Student: What is the target?

Tutor: It is an IstB-like ATP-binding domain-containing protein from Bacillaceae, possibly just one domain of it. The site in question is an almost entirely helical surface.

Student: The target sequence is: MKQVIDTYCESLKLSTIQSEWRTLTKEASKDNTPYHAFLEKLLEMENQARIERSRQTLLKLARLPFRKTLDTFMTLSIFF

The starting binder, an antibody Fv, is: VH: QVQLQQSGAELARPGASVKLSCKASGYTFTKYQMNWVKQRTGQGLEWIGEINTQSGNAYYNEKFKGKATLTADKSSSTAYMQLSSLTSEDSAVYFCTRGYSSTSSDADYLAYWGQGTLVTVSA VL: QAVVTQESALTTSPGETVTLTCRSSTGAVTEDNDPNWVQEKPDHLFTGLIGGTSNRLPGVPARFSGSLIGDKAALTITGAQTEDEAIYFCALDTDPDTVFGGGTKLTVL

Predicted starting complex, target first:
Amino acid sequence: MKQVIDTYCESLKLSTIQSEWRTLTKEASKDNTPYHAFLEKLLEMENQARIERSRQTLLKLARLPFRKTLDTFMTLSIFF
Amino acid sequence: QVQLQQSGAELARPGASVKLSCKASGYTFTKYQMNWVKQRTGQGLEWIGEINTQSGNAYYNEKFKGKATLTADKSSSTAYMQLSSLTSEDSAVYFCTRGYSSTSSDADYLAYWGQGTLVTVSA
Amino acid sequence: QAVVTQESALTTSPGETVTLTCRSSTGAVTEDNDPNWVQEKPDHLFTGLIGGTSNRLPGVPARFSGSLIGDKAALTITGAQTEDEAIYFCALDTDPDTVFGGGTKLTVL
Repeated sequence: MKQVIDTYCESLKLSTIQSEWRTLTKEASKDNTPYHAFLEKLLEMENQARIERSRQTLLKLARLPFRKTLDTFMTLSIFF
Repeated sequence: QVQLQQSGAELARPGASVKLSCKASGYTFTKYQMNWVKQRTGQGLEWIGEINTQSGNAYYNEKFKGKATLTADKSSSTAYMQLSSLTSEDSAVYFCTRGYSSTSSDADYLAYWGQGTLVTVSA
Repeated sequence: QAVVTQESALTTSPGETVTLTCRSSTGAVTEDNDPNWVQEKPDHLFTGLIGGTSNRLPGVPARFSGSLIGDKAALTITGAQTEDEAIYFCALDTDPDTVFGGGTKLTVL
């Protein structure tokens, strides 16, 4: 059931999927998107949002030299 | 209290475009999608589409794809709908109504509606 | 595309129970269609009543209830009042689109 999707997104802390799944489901249905491609898109969106949150956190906390930001970003995204 | 305040009536000529607005107050604008609905006399209600106000992603009823363009301005808590290439078939009252929550499982879809904006297209 | 069908008009009296129905051309209405009920009063005053089949929306009187009856969504007004005279629309998620019914004009005499 569709309302269960929202409940699971909340409990699993999948905030990007929770925000976007209705629109993406509609697009996938209209475009006849293969199931695996749809799943990949949802997971990619959530992963990219987590990477960006980690990057923002790092930039707030760090006075690191700018040339090291990419390395720090990759390290934090593994753990976030 | 939740309010959706829509822009005033529009009088336009065929082939022109109009942009309608829907200013939200009384809730966090980016936590809910915004829906748009068309009402022509004698034809009931037609769902035009929805916009995720956080991401700006919109989905359209196929009938309105190319006709309607949905956007949102987070800083002013305002959703917009542009209607292009107007014809007499576009004469109607247009409503914004609050859609699904983007952050919770609340079940208050379509609970709150704007007052409507009359669009009249005449030669 | 799905067609959502409602009674065009119903008449009831104060204190009576009346049930409005909402049918889909594509099959039985289920909870996955997310049935919603919306009231329109003069002039273009729309208010949500029921969402998710049976969930009463904020500020809606307890006399309004929603359900699935057979293959249809239903809105029941238990103890109709004269201010309930209005047009009632159902909305169904027909995947991918939300589709409104034609509306039922309820007269309370």

How should I read the results?

Tutor: Every structure and outcome here comes from computer prediction, and none from experiment. HC and LC mark the binder's heavy and light chains, each numbered sequentially, and residues without a prefix are the target's. Each step is compared with the running best, initially the starting design, which the model cannot place confidently on the target.

Student: What does HC Tyr59His/Ser105His do, in CDR-H2 and CDR-H3?

Tutor: The pair underperforms in silico and is dropped. With no reliable placement before or after, contacts cannot explain why.

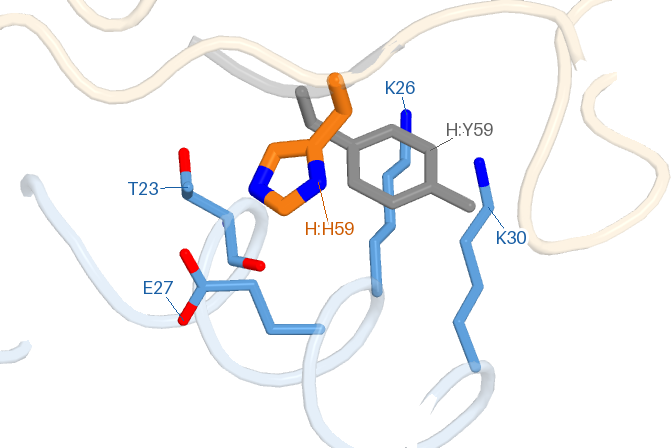
HC Tyr59His (old side chain gray, new orange) is shown with target Thr23, Lys26, Glu27 and Lys30 (blue). The close-ups each come from a single predicted structure, whose polar contacts are dashed; the description keeps to bonds found in a majority of the models.

Student: And HC Tyr100Phe, in CDR-H3?

Tutor: Predicted binding is about the same, so the starting design stays. The phenylalanine is modelled against Arg22, which suggests the ring can rest there without its hydroxyl.

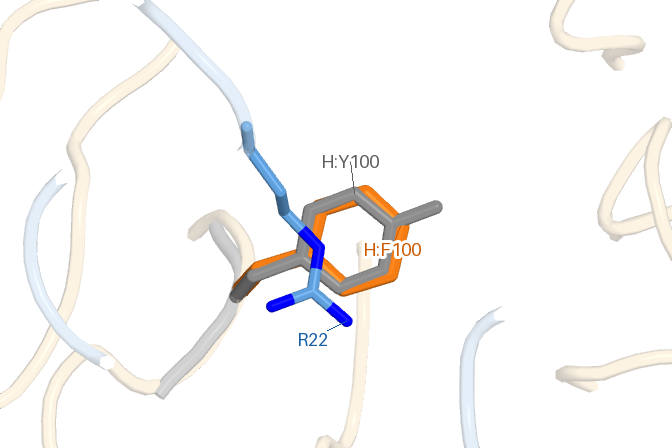
HC Tyr100Phe is shown with target Arg22.

Student: What about LC Asp34Glu, in CDR-L1?

Tutor: It is a predicted gain and becomes the running best. Where the aspartate design has no dependable pose, the glutamate lies against Lys2 and forms a salt bridge with Arg22. The extra methylene probably brings the negative charge within reach of these basic residues.

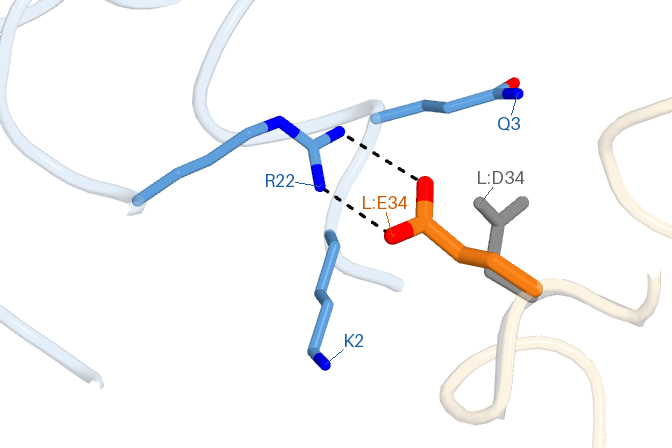
LC Asp34Glu is shown with target Lys2, Gln3 and Arg22.

Student: How does LC Asp93Leu/Asp95Pro fare, in CDR-L3?

Tutor: It is predicted to bind far more weakly. Both aspartates form salt bridges with Lys2 in the running best, and without them the pose becomes uncertain. Losing the charges is a likely cause, though proline may also distort the loop, and the two changes cannot be separated.

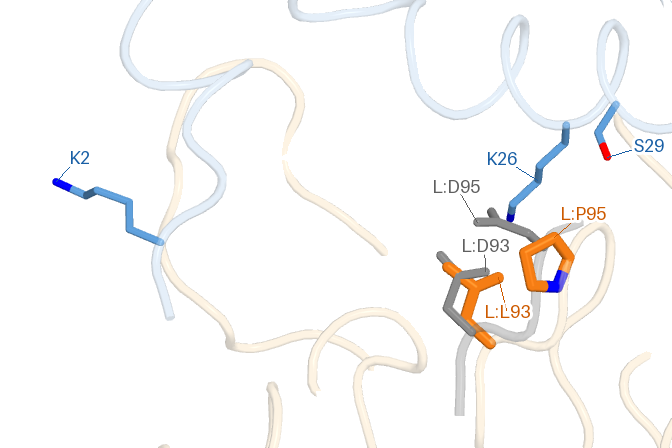
LC Asp93Leu/Asp95Pro is shown with target Lys2, Lys26 and Ser29.

Student: What happens with LC Glu34Lys?

Tutor: The result is a large predicted loss. The glutamate's contacts with Lys2 and Arg22 give way to no clear binding mode. Those residues presumably repel a lysine, so length helps here only with a suitable charge.

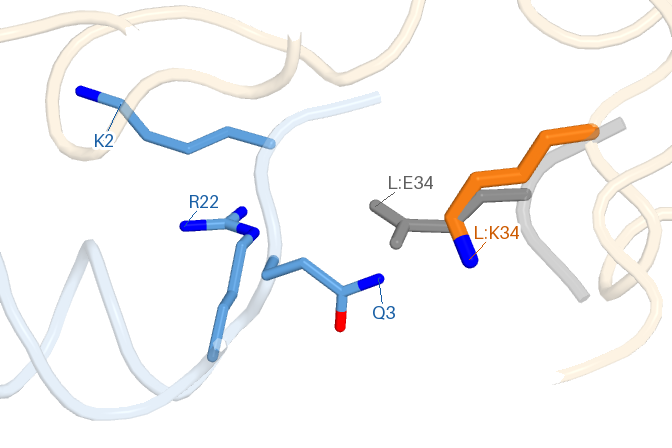
LC Glu34Lys is shown with target Lys2, Gln3 and Arg22.

Student: And LC Asp32Asn, also in CDR-L1?

Tutor: It performs about equally in silico and is not kept. Both residues hydrogen bond with Lys2, through their own backbone and to the target's, which needs no charge. Elsewhere, HC Glu50 loses its hydrogen bond to Thr23 at little apparent cost.

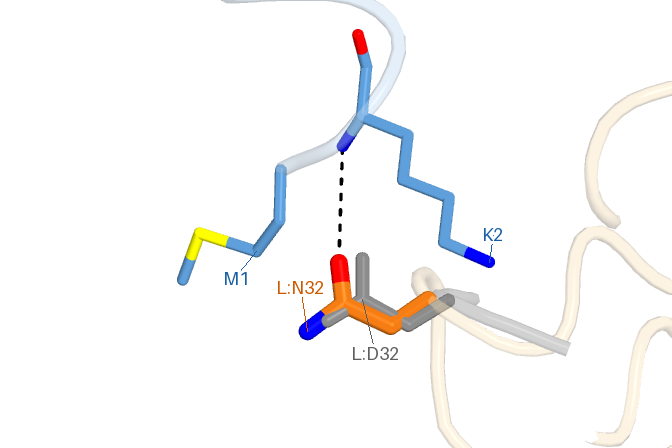
LC Asp32Asn is shown with target Met1 and Lys2.

Student: What comes of HC Ser105Asp/LC Asp93Leu?

Tutor: This is a much poorer predicted binder, and it has no trustworthy pose. In the running best, HC Ser105 rests on Asp6 and bonds through its backbone to Glu10, so an aspartate there may be repelled. LC Asp93Leu also removes a salt bridge to Lys2. Either change could be responsible.

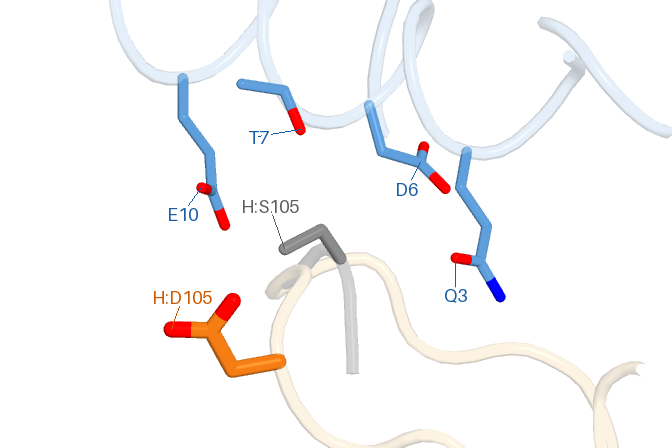
HC Ser105Asp, laid onto the earlier design's pose, is shown with target Gln3, Asp6, Thr7 and Glu10.

Student: What about HC Ser105Asn?

Tutor: The prediction hardly moves, and serine stays. Asparagine keeps the Asp6 and Glu10 contacts and adds hydrogen bonds to Thr7 and the backbone of Gln3. New hydrogen bonds need not help, perhaps because they merely replace bonds to water.

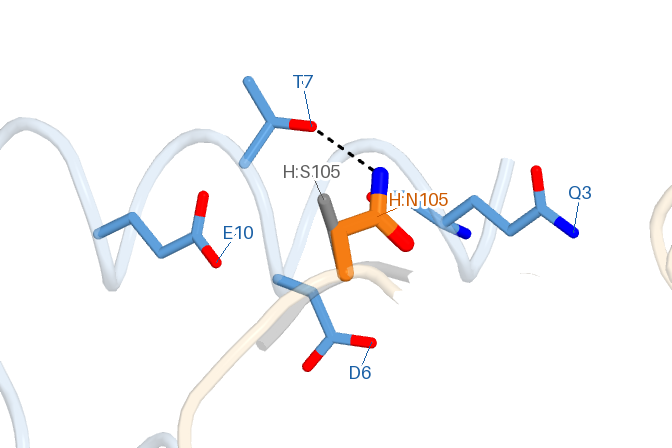
HC Ser105Asn is shown with target Gln3, Asp6, Thr7 and Glu10.

Student: And HC Tyr100Thr?

Tutor: That design is predicted to bind more weakly. The tyrosine lies against Arg22, whereas the threonine variant cannot be placed with confidence. A small branched side chain probably cannot replace the broad face a ring offers to arginine.

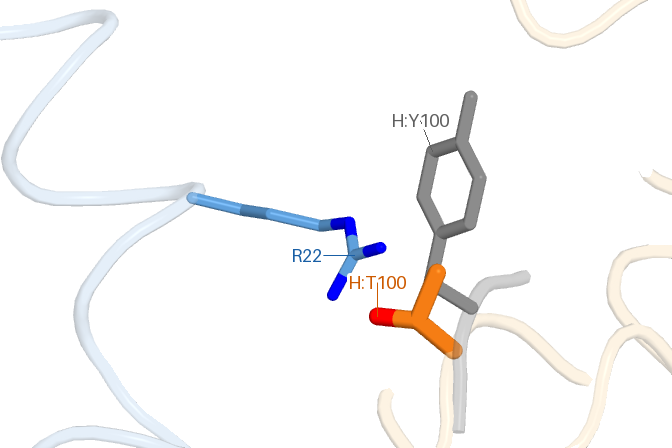
HC Tyr100Thr is shown with target Arg22.

Student: What does HC Asn57Arg do, in CDR-H2?

Tutor: It strongly outperforms in silico and joins LC Asp34Glu in the running best. The asparagine's hydrogen bond to Glu20 becomes a salt bridge, and the long side chain settles on Thr23 and Leu24. Charge pairing and packing together seem to outweigh the like charge of nearby Lys41.

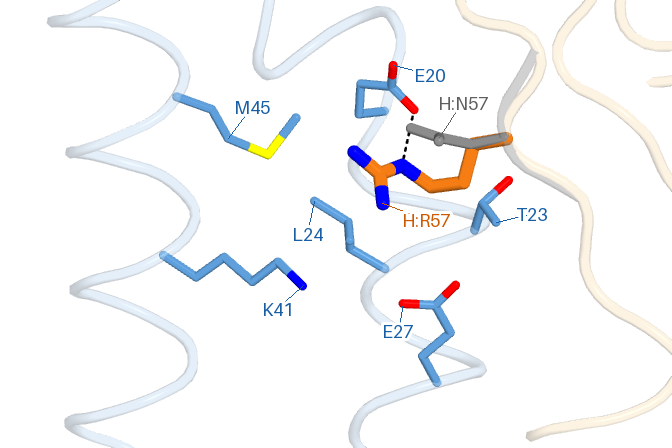
HC Asn57Arg is shown with target Glu20, Thr23, Leu24 and Lys41.

Student: How about HC Thr103Asn, in CDR-H3?

Tutor: It brings a predicted loss. The threonine's backbone hydrogen bonds to Gln18, but asparagine only grazes that residue, and HC Ser105 comes away from Asp6. Since the lost bond belongs to the backbone, the change may be shifting the loop.

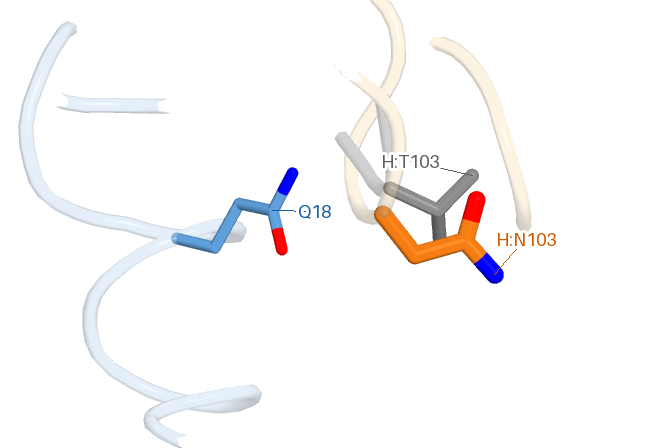
HC Thr103Asn is shown with target Gln18.

Student: And HC Arg57Phe?

Tutor: It underperforms badly in silico, and confidence in the pose is lost. Phenylalanine could in principle cover Thr23 and Leu24, but it cannot pair with Glu20. Both asparagine and arginine bond to that glutamate, so a polar partner appears to matter.

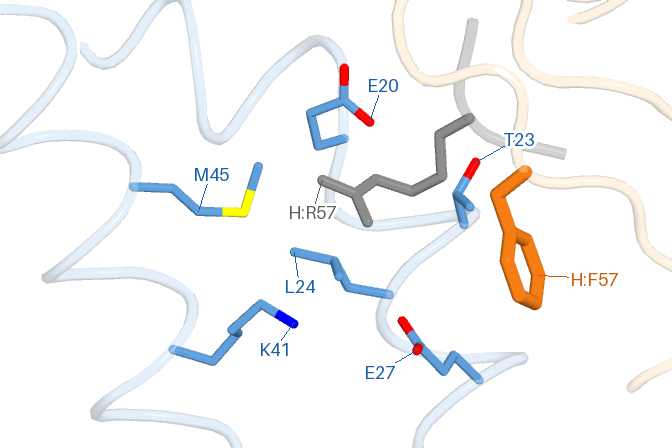
HC Arg57Phe is shown with target Glu20, Thr23 and Leu24.

Student: What about HC Gln33Tyr/Ala58Thr, in CDR-H1 and CDR-H2?

Tutor: The pair is predicted to bind more tightly, and both changes enter the running best. Tyrosine keeps the glutamine's hydrogen bond to Thr23 and adds one to the backbone of Ser19. Threonine, like alanine, only brushes Thr23 and Glu27. Elsewhere, HC Ser105 gains a hydrogen bond to Glu10 and LC Glu34 a salt bridge to Lys2, while HC Tyr59 loses its hydrogen bond to Lys30. The contacts point toward the tyrosine, but neither change is tested alone.

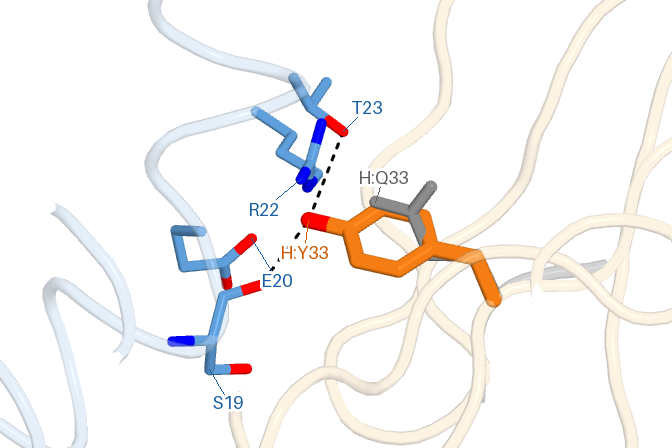
HC Gln33Tyr is shown with target Ser19 and Thr23.

Student: How does HC Ser105Gly do?

Tutor: It comes out roughly level in silico, so serine remains. Glycine gives up the packing on Asp6 and the side-chain bond to Glu10 but keeps the backbone bond. HC Arg57 gains packing on Glu20, and HC Thr103 loses its bond to Gln18. The serine side chain seems dispensable.

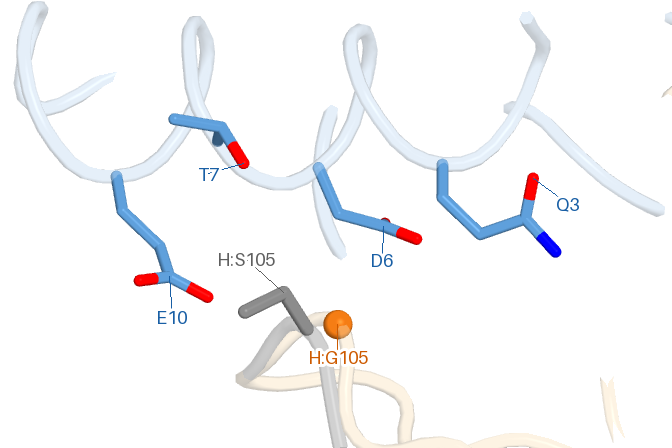
HC Ser105Gly is shown with target Asp6 and Glu10.

Student: And HC Ala107Tyr/LC Asp95Glu, in CDR-H3 and CDR-L3?

Tutor: There is no clear predicted difference, and neither is kept. The tyrosine reaches Gln3, where alanine has no consistent contact. The glutamate trades the aspartate's current hydrogen bond with Ser29 for a salt bridge with Lys2, while HC Ser105 loses a hydrogen bond to Glu10. The gains and losses may cancel.

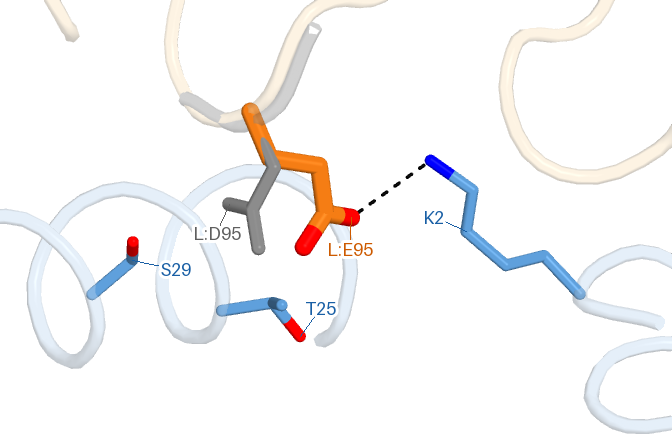
LC Asp95Glu is shown with target Lys2 and Ser29.

Student: What does HC Tyr33Ser/Tyr59Leu give?

Tutor: It gives a far poorer predicted binder. The serine loses the tyrosine's bonds to Ser19 and Thr23, presumably being too short. The leucine still lies on Lys26 and Lys30 but misses Glu27. Salt bridges from HC Glu50 to Lys26 and from HC Glu62 to Lys30 also go. New contacts, from LC Asp93 to Lys26 and from HC Tyr60 and LC Pro96 to Lys30, evidently do not compensate. The blame cannot be divided between the changes.

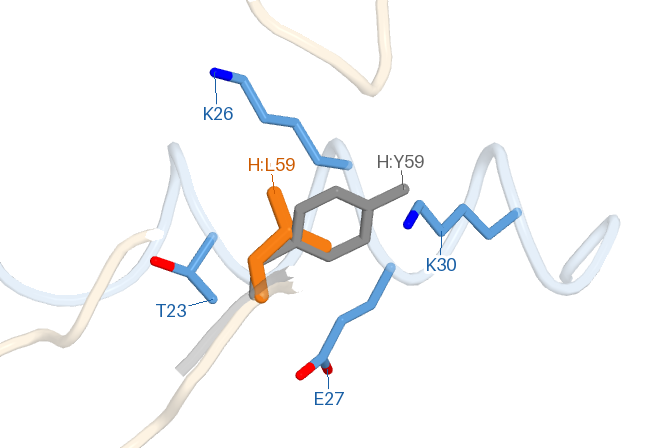
HC Tyr59Leu is shown with target Lys26, Glu27 and Lys30.

Student: What about HC Tyr100Ser/Thr103Val?

Tutor: This pair is predicted to bind more weakly. Serine still touches Arg22 and adds a hydrogen bond to it, and valine keeps the backbone bond to Gln18. However, LC Glu34 loses its salt bridge to Lys2. The missing ring is a plausible cause, though the valine may contribute.

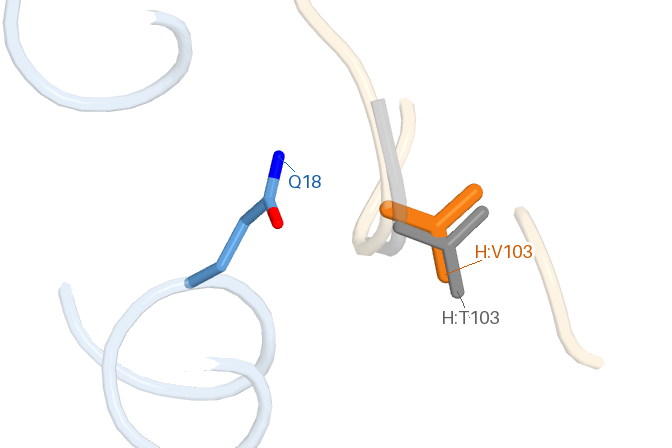
HC Thr103Val is shown with target Gln18.

Student: And HC Tyr100Ile?

Tutor: It underperforms in silico. Isoleucine still sits against Arg22, but the LC Glu34 salt bridge to Lys2 and the LC Asp95 hydrogen bond to Ser29 disappear. Hydrophobic contact alone seems insufficient, and the ring may also help position the light chain.

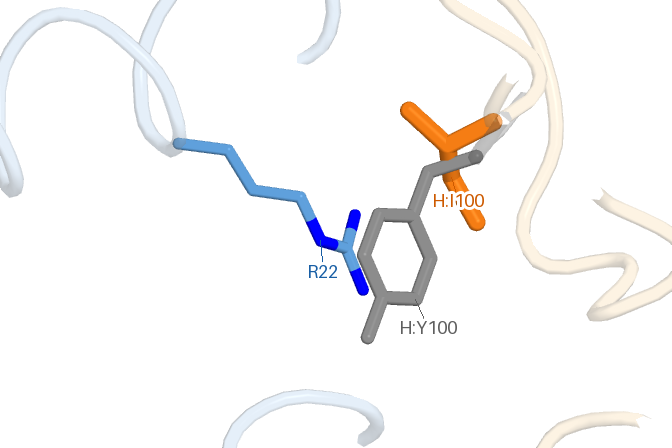
HC Tyr100Ile is shown with target Arg22.

Student: Which design is best overall?

Tutor: The one carrying HC Gln33Tyr/Asn57Arg/Ala58Thr and LC Asp34Glu. It is a far better predicted binder than the start, although its modelled interface is only moderately confident.

Its sequence is: VH: QVQLQQSGAELARPGASVKLSCKASGYTFTKYYMNWVKQRTGQGLEWIGEINTQSGRTYYNEKFKGKATLTADKSSSTAYMQLSSLTSEDSAVYFCTRGYSSTSSDADYLAYWGQGTLVTVSA VL: QAVVTQESALTTSPGETVTLTCRSSTGAVTEDNEPNWVQEKPDHLFTGLIGGTSNRLPGVPARFSGSLIGDKAALTITGAQTEDEAIYFCALDTDPDTVFGGGTKLTVL

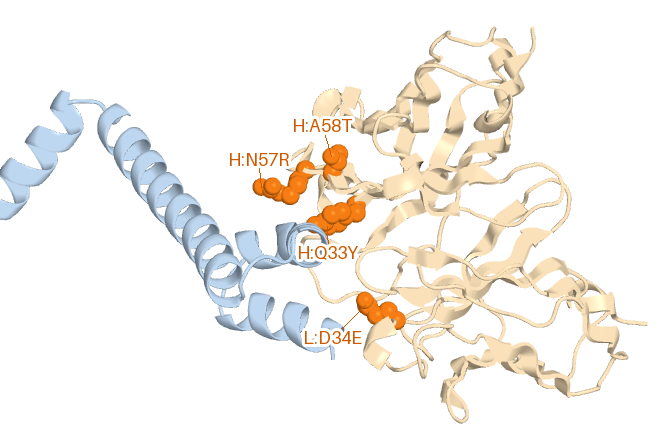
The whole final complex is shown with the target pale blue, the binder pale orange and the side chains that differ from the start as orange spheres.

Student: So what does this target want from a binder?

Tutor: The predictions favor matching its charges patch by patch. Lys2 and Arg22 suit glutamate at LC 34, and probably an acid at LC 93, although that position never changes alone. Glu20 and the adjoining Thr23 and Leu24 suit a long, positive arginine at HC 57. Arg22 also favors an aromatic ring at HC 100.

Tyrosines at HC 33 and HC 59 look worth keeping, on evidence from paired changes only, as do HC Glu50 and HC Glu62, which pair with Lys26 and Lys30 but are untested. Threonine is favored over asparagine at HC 103. LC 32 accepts asparagine, and HC 105 accepts asparagine or glycine.

The predictions argue against lysine at LC 34, phenylalanine at HC 57, non-aromatic residues at HC 100 and stripping the acids from CDR-L3. They also show that an added contact is not automatically a gain.